# Fitting a nanobody to a strand and helix of adenylyl-sulfate kinase

An exposed β-strand offers backbone hydrogen bonds, hydrophobic side chains favor burial, and charged ones need water or a polar partner. This site on adenylyl-sulfate kinase, from Bacteria candidate phyla, placed all three side by side. Every structure and every change in binding described here was predicted by computation, and none was checked by measurement.

Target sequence: MHKKTVIWITGLPGTGKTTLAKKVFSLIRLKVPAVFIDGDAVRKMTGNDLGYSVKDRIKNAYRISRLCKLLSDQGLVVVCATVSLFKEIHTWNRRNMPGLFEVFIDTPAHILHQRDRKKLYTKSKAGKITDLVGIHQSYDVPRDPHLIISNSQEKKNLLKRAQLIVESLRL

Starting nanobody: QVQLQESGGGLVQPGGSLRLSCAASGDTFSLAMVGWYRQSPGKQRELVATIERDGSIIHVYSVKGRFTISRENAKNAWYLQMNSLKPEDTGVYYCHAVTYSNRESWGQGTQVTVSS

Structure prediction before any mutation:
Amino acid sequence: MHKKTVIWITGLPGTGKTTLAKKVFSLIRLKVPAVFIDGDAVRKMTGNDLGYSVKDRIKNAYRISRLCKLLSDQGLVVVCATVSLFKEIHTWNRRNMPGLFEVFIDTPAHILHQRDRKKLYTKSKAGKITDLVGIHQSYDVPRDPHLIISNSQEKKNLLKRAQLIVESLRL
Amino acid sequence: QVQLQESGGGLVQPGGSLRLSCAASGDTFSLAMVGWYRQSPGKQRELVATIERDGSIIHVYSVKGRFTISRENAKNAWYLQMNSLKPEDTGVYYCHAVTYSNRESWGQGTQVTVSS
Repeated sequence: MHKKTVIWITGLPGTGKTTLAKKVFSLIRLKVPAVFIDGDAVRKMTGNDLGYSVKDRIKNAYRISRLCKLLSDQGLVVVCATVSLFKEIHTWNRRNMPGLFEVFIDTPAHILHQRDRKKLYTKSKAGKITDLVGIHQSYDVPRDPHLIISNSQEKKNLLKRAQLIVESLRL
Repeated sequence: QVQLQESGGGLVQPGGSLRLSCAASGDTFSLAMVGWYRQSPGKQRELVATIERDGSIIHVYSVKGRFTISRENAKNAWYLQMNSLKPEDTGVYYCHAVTYSNRESWGQGTQVTVSS
């Protein structure tokens, strides 16, 4: 019981991070007390008081990180799905959560375009949304994630990818 | 069942290169993920990289830009090209395969030693 574990699954919008994180959570909760957190849940929990500007996204990212620390410090394994692609957040997480396990879904932009989940990229081209991370807002790639997932065909082998992540944690 | 045979390990100087190969035999049509794990002295076995049938890759960050995994589905073989080797890459490297029915197979391991 020495590791205060936070599994931080991050990537651009449309990478399938929430779907993967939910599968990881479903496996972990069979073994140990665990909670699942995503950015939308945190926004709702804090009253939807933040927008999607860079300033607001950073503020929300700190809320997510601090909640993950609060819960993991009490012995819960935390599975978190979030964009939160900011260098200052990545640095804070490493400094403040020694049990951090960071997974970066590095899906090339052309793959995201082809999949166009939730019509994010189509709506962006049509001018219907103006705050999409990776098109309208810059982002930072995690410096030293523990795992990188590349060329992911999001829906294939979801269970096996989740099992591999859980195996890597050695819970 | 699936049997795995590794090759390509050895002794190399820091900055050098090695290429590991794994050949699979038996019921190989069902291999979903194939890859490589390593066990460094005094540590638990850890993932290095896996590659799915469609080319999707999962790897640890420490090998980014230095190691490349590839897969030849027609030959039931996969490879780990290891460049810019460092002493911390020293360990036993195991090839590994998982079927679509979650059956795992492991190779016997091949020693990689990076030492001046």

Numbering runs sequentially along each chain, without an antibody scheme.

In the starting model, the binder's CDR2 loop paired with the target backbone at Ile148 and Ser150. Binder Leu47, Thr50 and Ile58 gathered around Leu164 on a target helix, which also carried the basic Lys160 and Arg161. Each candidate was made from the template, the best design up to that point.

## 1. Ala32→Ser and Met33→Gln

With Ala32→Ser and Met33→Gln in CDR1, the modelled interface deteriorated sharply. Both original residues had rested against target Lys160, and the candidate could not be placed reliably. Lysine has a long hydrocarbon stem that may prefer nonpolar neighbors, although neither substitution could be blamed individually.

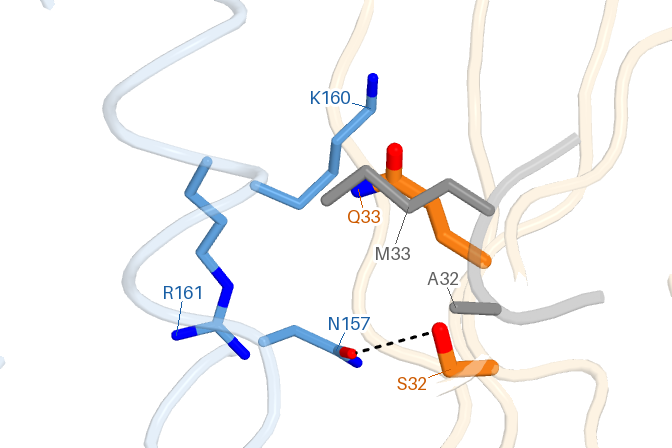
Ala32→Ser and Met33→Gln, with old side chains in gray, new ones in orange, and target Asn157, Lys160 and Arg161 in blue. Each close-up shows one of several predicted models, with close polar atoms joined by dashes; the description keeps to bonds found in a majority of the models.

## 2. Gly55→Leu

Gly55→Leu in CDR2 left the modelled interface essentially unchanged. Leucine, like glycine, only grazed target Asn151, so its hydrophobic surface found little to cover. Elsewhere, binder Gln44 lost contact with target Arg170. The starting design remained the template.

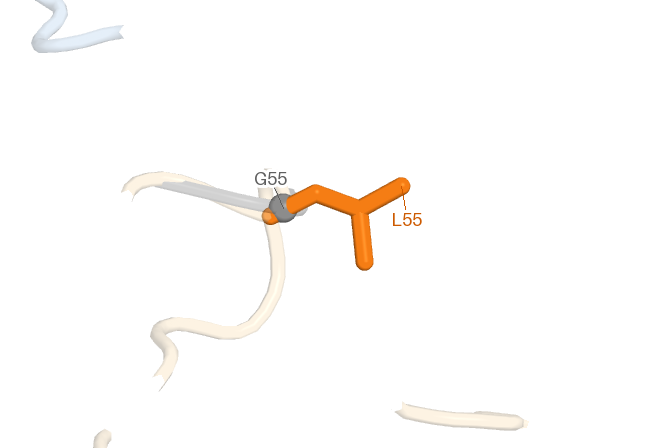
Gly55→Leu, with no target residue near enough to draw.

## 3. Gly55→Thr

The modelled interface also held steady with Gly55→Thr. Contact with target Asn151 stayed marginal, and a new hydrogen bond from binder Ser56 to target Arg161 brought no evident benefit. Position 55 seemed too peripheral for either side chain to matter.

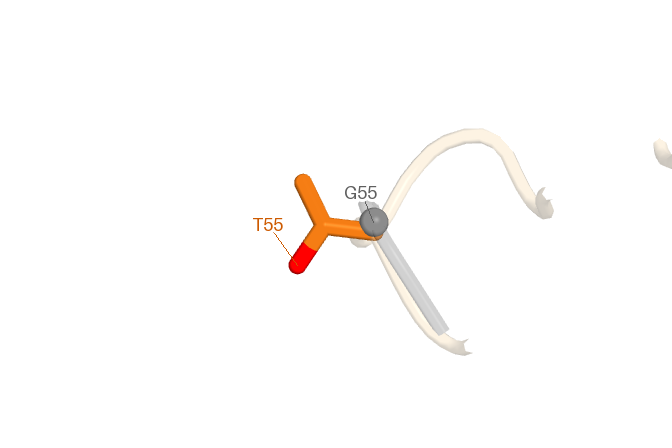
Gly55→Thr, shown without target residues because none lies close enough.

## 4. Glu52→Arg

Glu52→Arg in CDR2 made the modelled interface deteriorate severely. Glutamate had formed a salt bridge with target Arg161 while touching and hydrogen-bonding to target Asn157. With arginine, no dependable binding arrangement emerged. Reversing the charge probably turned attraction into repulsion.

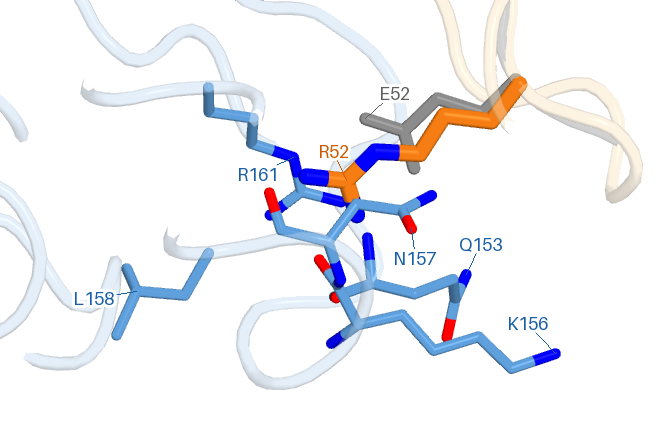
Glu52→Arg, overlaid on the template's pose beside target Lys156, Asn157 and Arg161.

## 5. Ser56→Asp

Ser56→Asp in CDR2 made no appreciable difference to the modelled interface and was not kept. Serine's hydrogen bond to the backbone of target Asn151 gave way to packing against that residue and salt bridges with target Lys156 and Arg161. The cost of stripping water from charged groups may have cancelled their attraction.

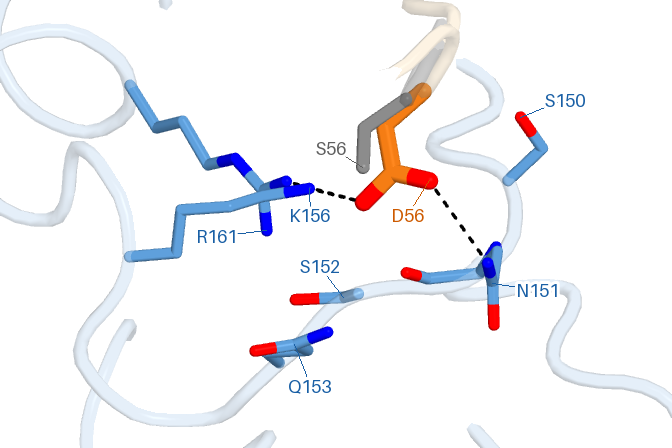
Ser56→Asp among target Asn151, Ser152, Lys156 and Arg161.

## 6. Ala32→Leu

The modelled interface deteriorated with Ala32→Leu. Alanine had sat against target Lys160, whereas leucine met target Asn157 instead. The larger side chain may have fitted poorly beside the lysine, and a polar amide offers little to a hydrophobic partner.

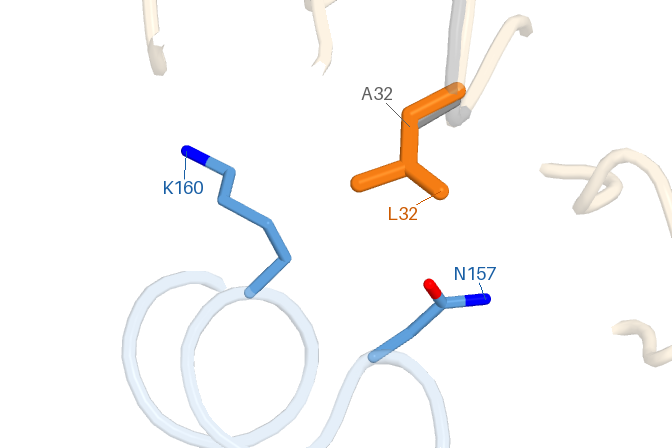
Ala32→Leu beside target Asn157 and Lys160.

## 7. Ser56→Leu and Ile58→Lys

Combining Ser56→Leu with Ile58→Lys in CDR2 caused a large deterioration of the modelled interface. Serine had hydrogen-bonded to target Asn151, and isoleucine had nestled among target Ile149, Arg161 and Leu164. The candidate's placement was too uncertain to assign new contacts. Bulk at 56 or a positive charge in a partly hydrophobic, already basic spot could each have been responsible.

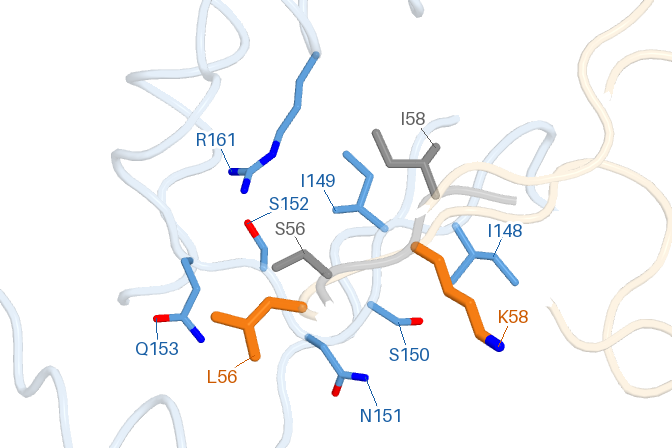
Ser56→Leu and Ile58→Lys, superimposed on the template's pose near target Ile149, Asn151 and Arg161.

## 8. His59→Ile

With His59→Ile in CDR2, the modelled interface improved greatly, and this candidate became the template. Position 59 kept its backbone hydrogen bond to target Ile148 but no longer packed against it. Nearby, binder Val60 gained contact with target Leu147, and binder Tyr61 formed a backbone hydrogen bond with target His146. Binder Gln44 lost its contact with target Arg170.

Isoleucine branches at its β-carbon and favors extended strands. It may therefore have helped by shaping the binder's backbone so that pairing continued farther along the target.

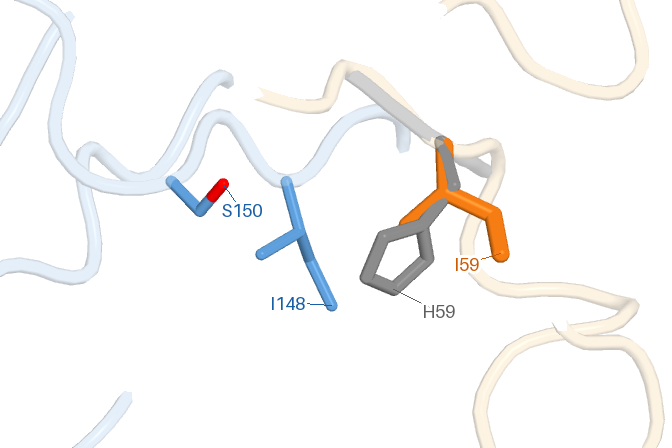
His59→Ile alongside target Ile148 and Ser150.

## 9. Ser56→Tyr

On the template now carrying Ile59, Ser56→Tyr made the modelled interface deteriorate markedly. The ring touched target Ile149, Asn151, Ser152 and Arg161, but serine's hydrogen bond disappeared, as did the contact between binder Tyr100 and target Lys156. The added contacts may have reflected crowding more than a good fit.

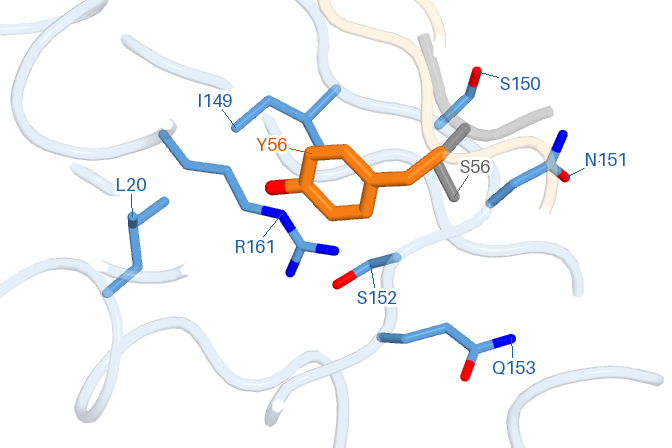
Ser56→Tyr with target Ile149, Asn151, Ser152 and Arg161.

## 10. Ile57→Thr

Ile57→Thr in CDR2 left the modelled interface much as it was. Backbone pairing with target Ser150 survived, although a further hydrogen bond to that residue was lost. Because this position worked through its main chain, side-chain polarity probably mattered little. The template kept isoleucine.

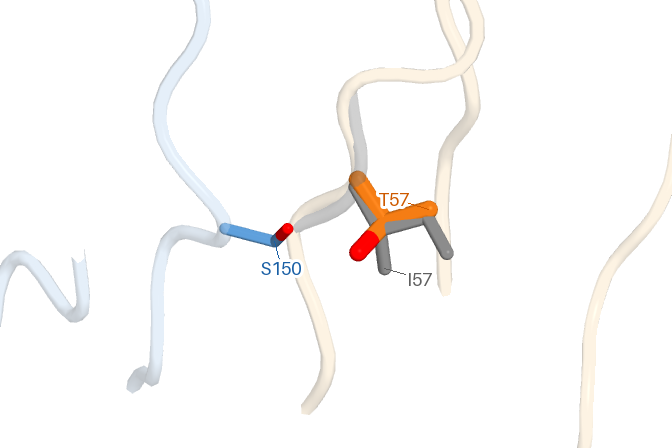
Ile57→Thr next to target Ser150.

## 11. Ile58→Leu

The modelled interface deteriorated strongly after Ile58→Leu. Leucine still reached target Leu147, Ile149 and Leu164 but no longer target Arg161. Binder Leu47 parted from target Leu164 and binder Val60 from target Leu147, while binder Met33 and Tyr37 gained packing on the helix. Leucine and isoleucine differ only in where they branch, so shape was a likelier cause than hydrophobicity.

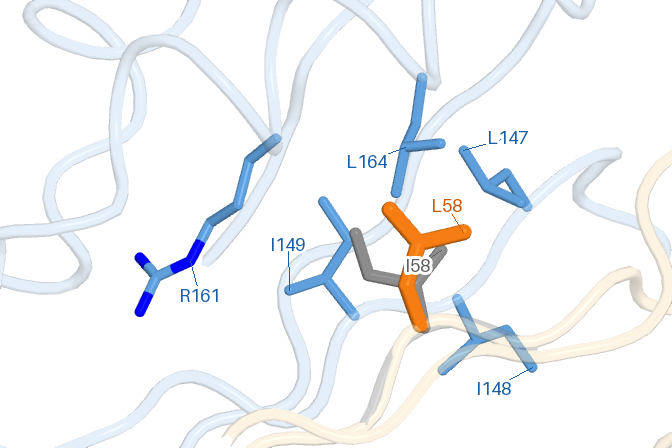
Ile58→Leu amid target Leu147, Ile149, Arg161 and Leu164.

## 12. Tyr100→Leu

Tyr100→Leu in CDR3 brought a steep deterioration of the modelled interface. In the template, tyrosine had leaned on target Lys156; leucine instead made a backbone hydrogen bond to target Lys160. Binder Asn102 lost its own hydrogen bond to that lysine, and new contacts from binder Asp54 and Ser56 to target Gln153 did not compensate. A purely hydrocarbon side chain may have suited this charged patch poorly.

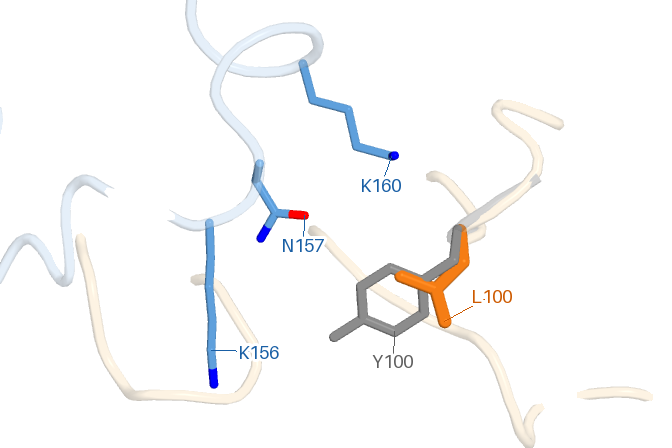
Tyr100→Leu near target Lys156, Asn157 and Lys160.

## 13. Met33→Phe and Thr99→Ser

When Met33→Phe in CDR1 accompanied Thr99→Ser in CDR3, the modelled interface deteriorated greatly. Phenylalanine spread beyond target Lys160 to Asn157, Arg161 and Leu164, while serine lacked threonine's faint contact with that lysine. Binder Ala32 came off target Lys160, and binder Leu47 and Thr50 came off target Leu164. The rigid ring may have displaced its neighbors, but its effect was not isolated.

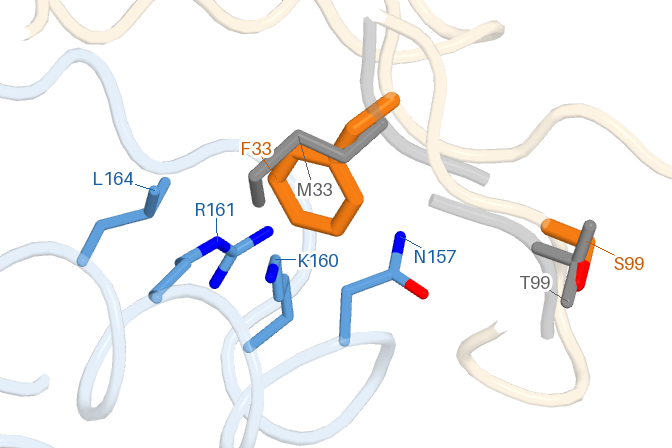
Met33→Phe and Thr99→Ser with target Asn157, Lys160, Arg161 and Leu164.

## 14. Ile57→Leu

The modelled interface neither improved nor deteriorated noticeably with Ile57→Leu, and the template stood. Leucine preserved the backbone pairing with target Ser150, trading the additional hydrogen bond for packing. As with threonine, the main chain appeared to do the important work.

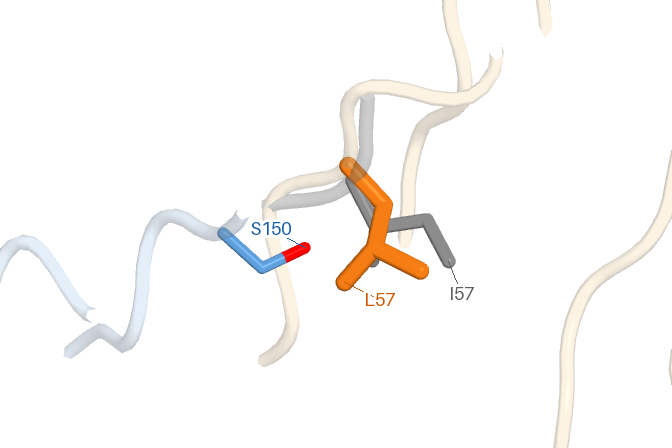
Ile57→Leu beside target Ser150.

## 15. Ile58→Asn and Tyr100→Asp

Together, Ile58→Asn and Tyr100→Asp improved the modelled interface, and both joined Ile59 in the template. Asparagine stayed against target Ile149 and Leu164, gave up target Leu147 and Arg161, and added a hydrogen bond to the backbone of target Ser150. Aspartate lost tyrosine's contact with target Lys156 and only brushed target Lys160.

Binder Met33 and Tyr37 gained helix contacts and binder Val60 left target Leu147, but these shifts had also accompanied Ile58→Leu and so explained little. The new hydrogen bond may have helped, as may a negative charge near the lysines. Neither substitution was tried alone.

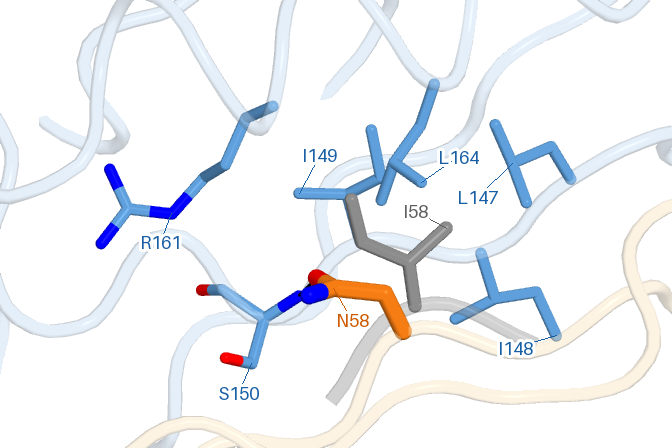
Ile58→Asn with target Ile149, Ser150, Arg161 and Leu164.

## 16. Ser56→Phe

Ser56→Phe on the updated template caused the modelled interface to deteriorate sharply. Serine had been hydrogen-bonded to target Ser152, whereas phenylalanine lay against target Ile111, Ser150 and Ser152. As with tyrosine, aromatic packing seemed a poor exchange for a small polar group.

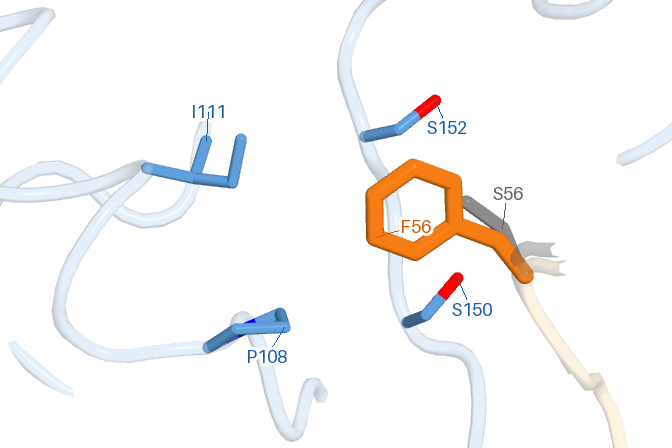
Ser56→Phe near target Pro108, Ile111, Ser150 and Ser152.

## 17. Asp100→Glu

After Asp100→Glu, the modelled interface stayed about level, so aspartate was retained. The longer side chain still only skimmed target Lys160. This was consistent with a loose electrostatic role that did not depend on exact reach.

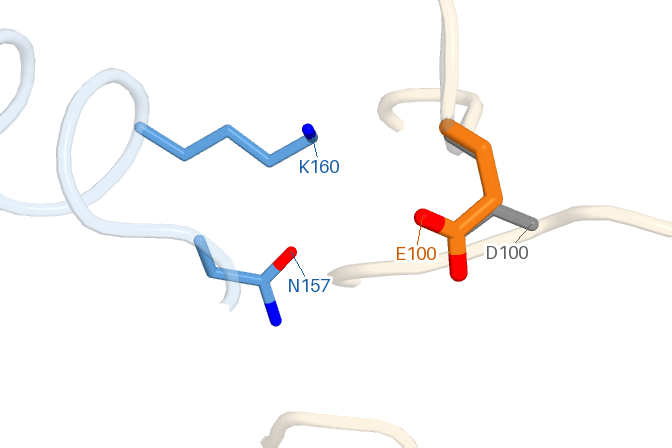
Asp100→Glu beside target Asn157 and Lys160.

## 18. Glu52→Gln and Asp100→Gln

A severe deterioration of the modelled interface followed Glu52→Gln with Asp100→Gln. Glutamate had engaged target Asn157 and Arg161, aspartate had lain at the edge of target Lys160, and without them no convincing complex was predicted. Glutamine can hydrogen-bond but cannot form a salt bridge. Losing the charge at 52 would fit the Glu52→Arg result, though position 100 may also have contributed.

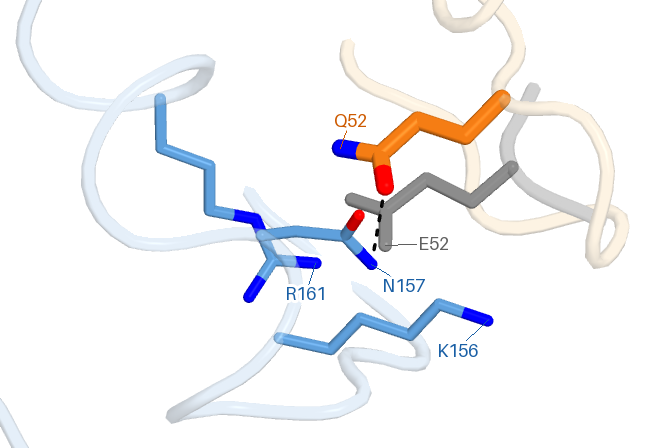
Glu52→Gln with target Lys156, Asn157 and Arg161.

## The best design

Candidate 15 was the best overall, carrying Ile58→Asn, His59→Ile and Tyr100→Asp. Its modelled interface was greatly improved over the start and was predicted with confidence.

Its sequence: QVQLQESGGGLVQPGGSLRLSCAASGDTFSLAMVGWYRQSPGKQRELVATIERDGSINIVYSVKGRFTISRENAKNAWYLQMNSLKPEDTGVYYCHAVTDSNRESWGQGTQVTVSS

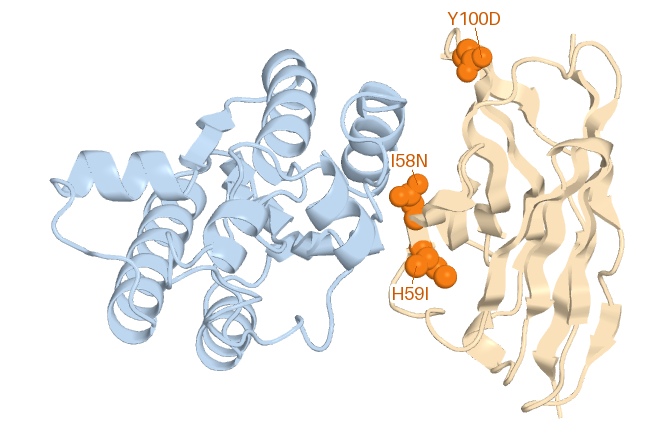
The whole final complex, with the target pale blue, the binder pale orange and side chains that differ from the start as orange spheres.

## What this target wants from a binder

The predictions favored backbone pairing from binder positions 57, 59 and 61 to target Ser150, Ile148 and His146. Strand-forming isoleucine at 59 gave the only gain traceable to a single substitution, while positions 55 and 57 tolerated the replacements tried.

Around the target's basic residues, the models favored glutamate at binder position 52, opposite target Arg161, and alanine and methionine at 32 and 33, against target Lys160. Binder Leu47, Thr50 and position 58 covered target Leu164. Asparagine at 58 with an acidic residue at 100 was the preferred combination, ahead of the original isoleucine and tyrosine. Position 56 did best with small, polar serine or aspartate.

The predictions argued against a positive charge at 52, aromatic rings at 56, and leucine at 32, 58 or 100. Paired substitutions also cast doubt on lysine at 58, on replacing binder Met33, and on neutralizing the acids at 52 and 100. Overall, they favored backbone pairing and complementary charge over larger side chains that simply touched more of the target.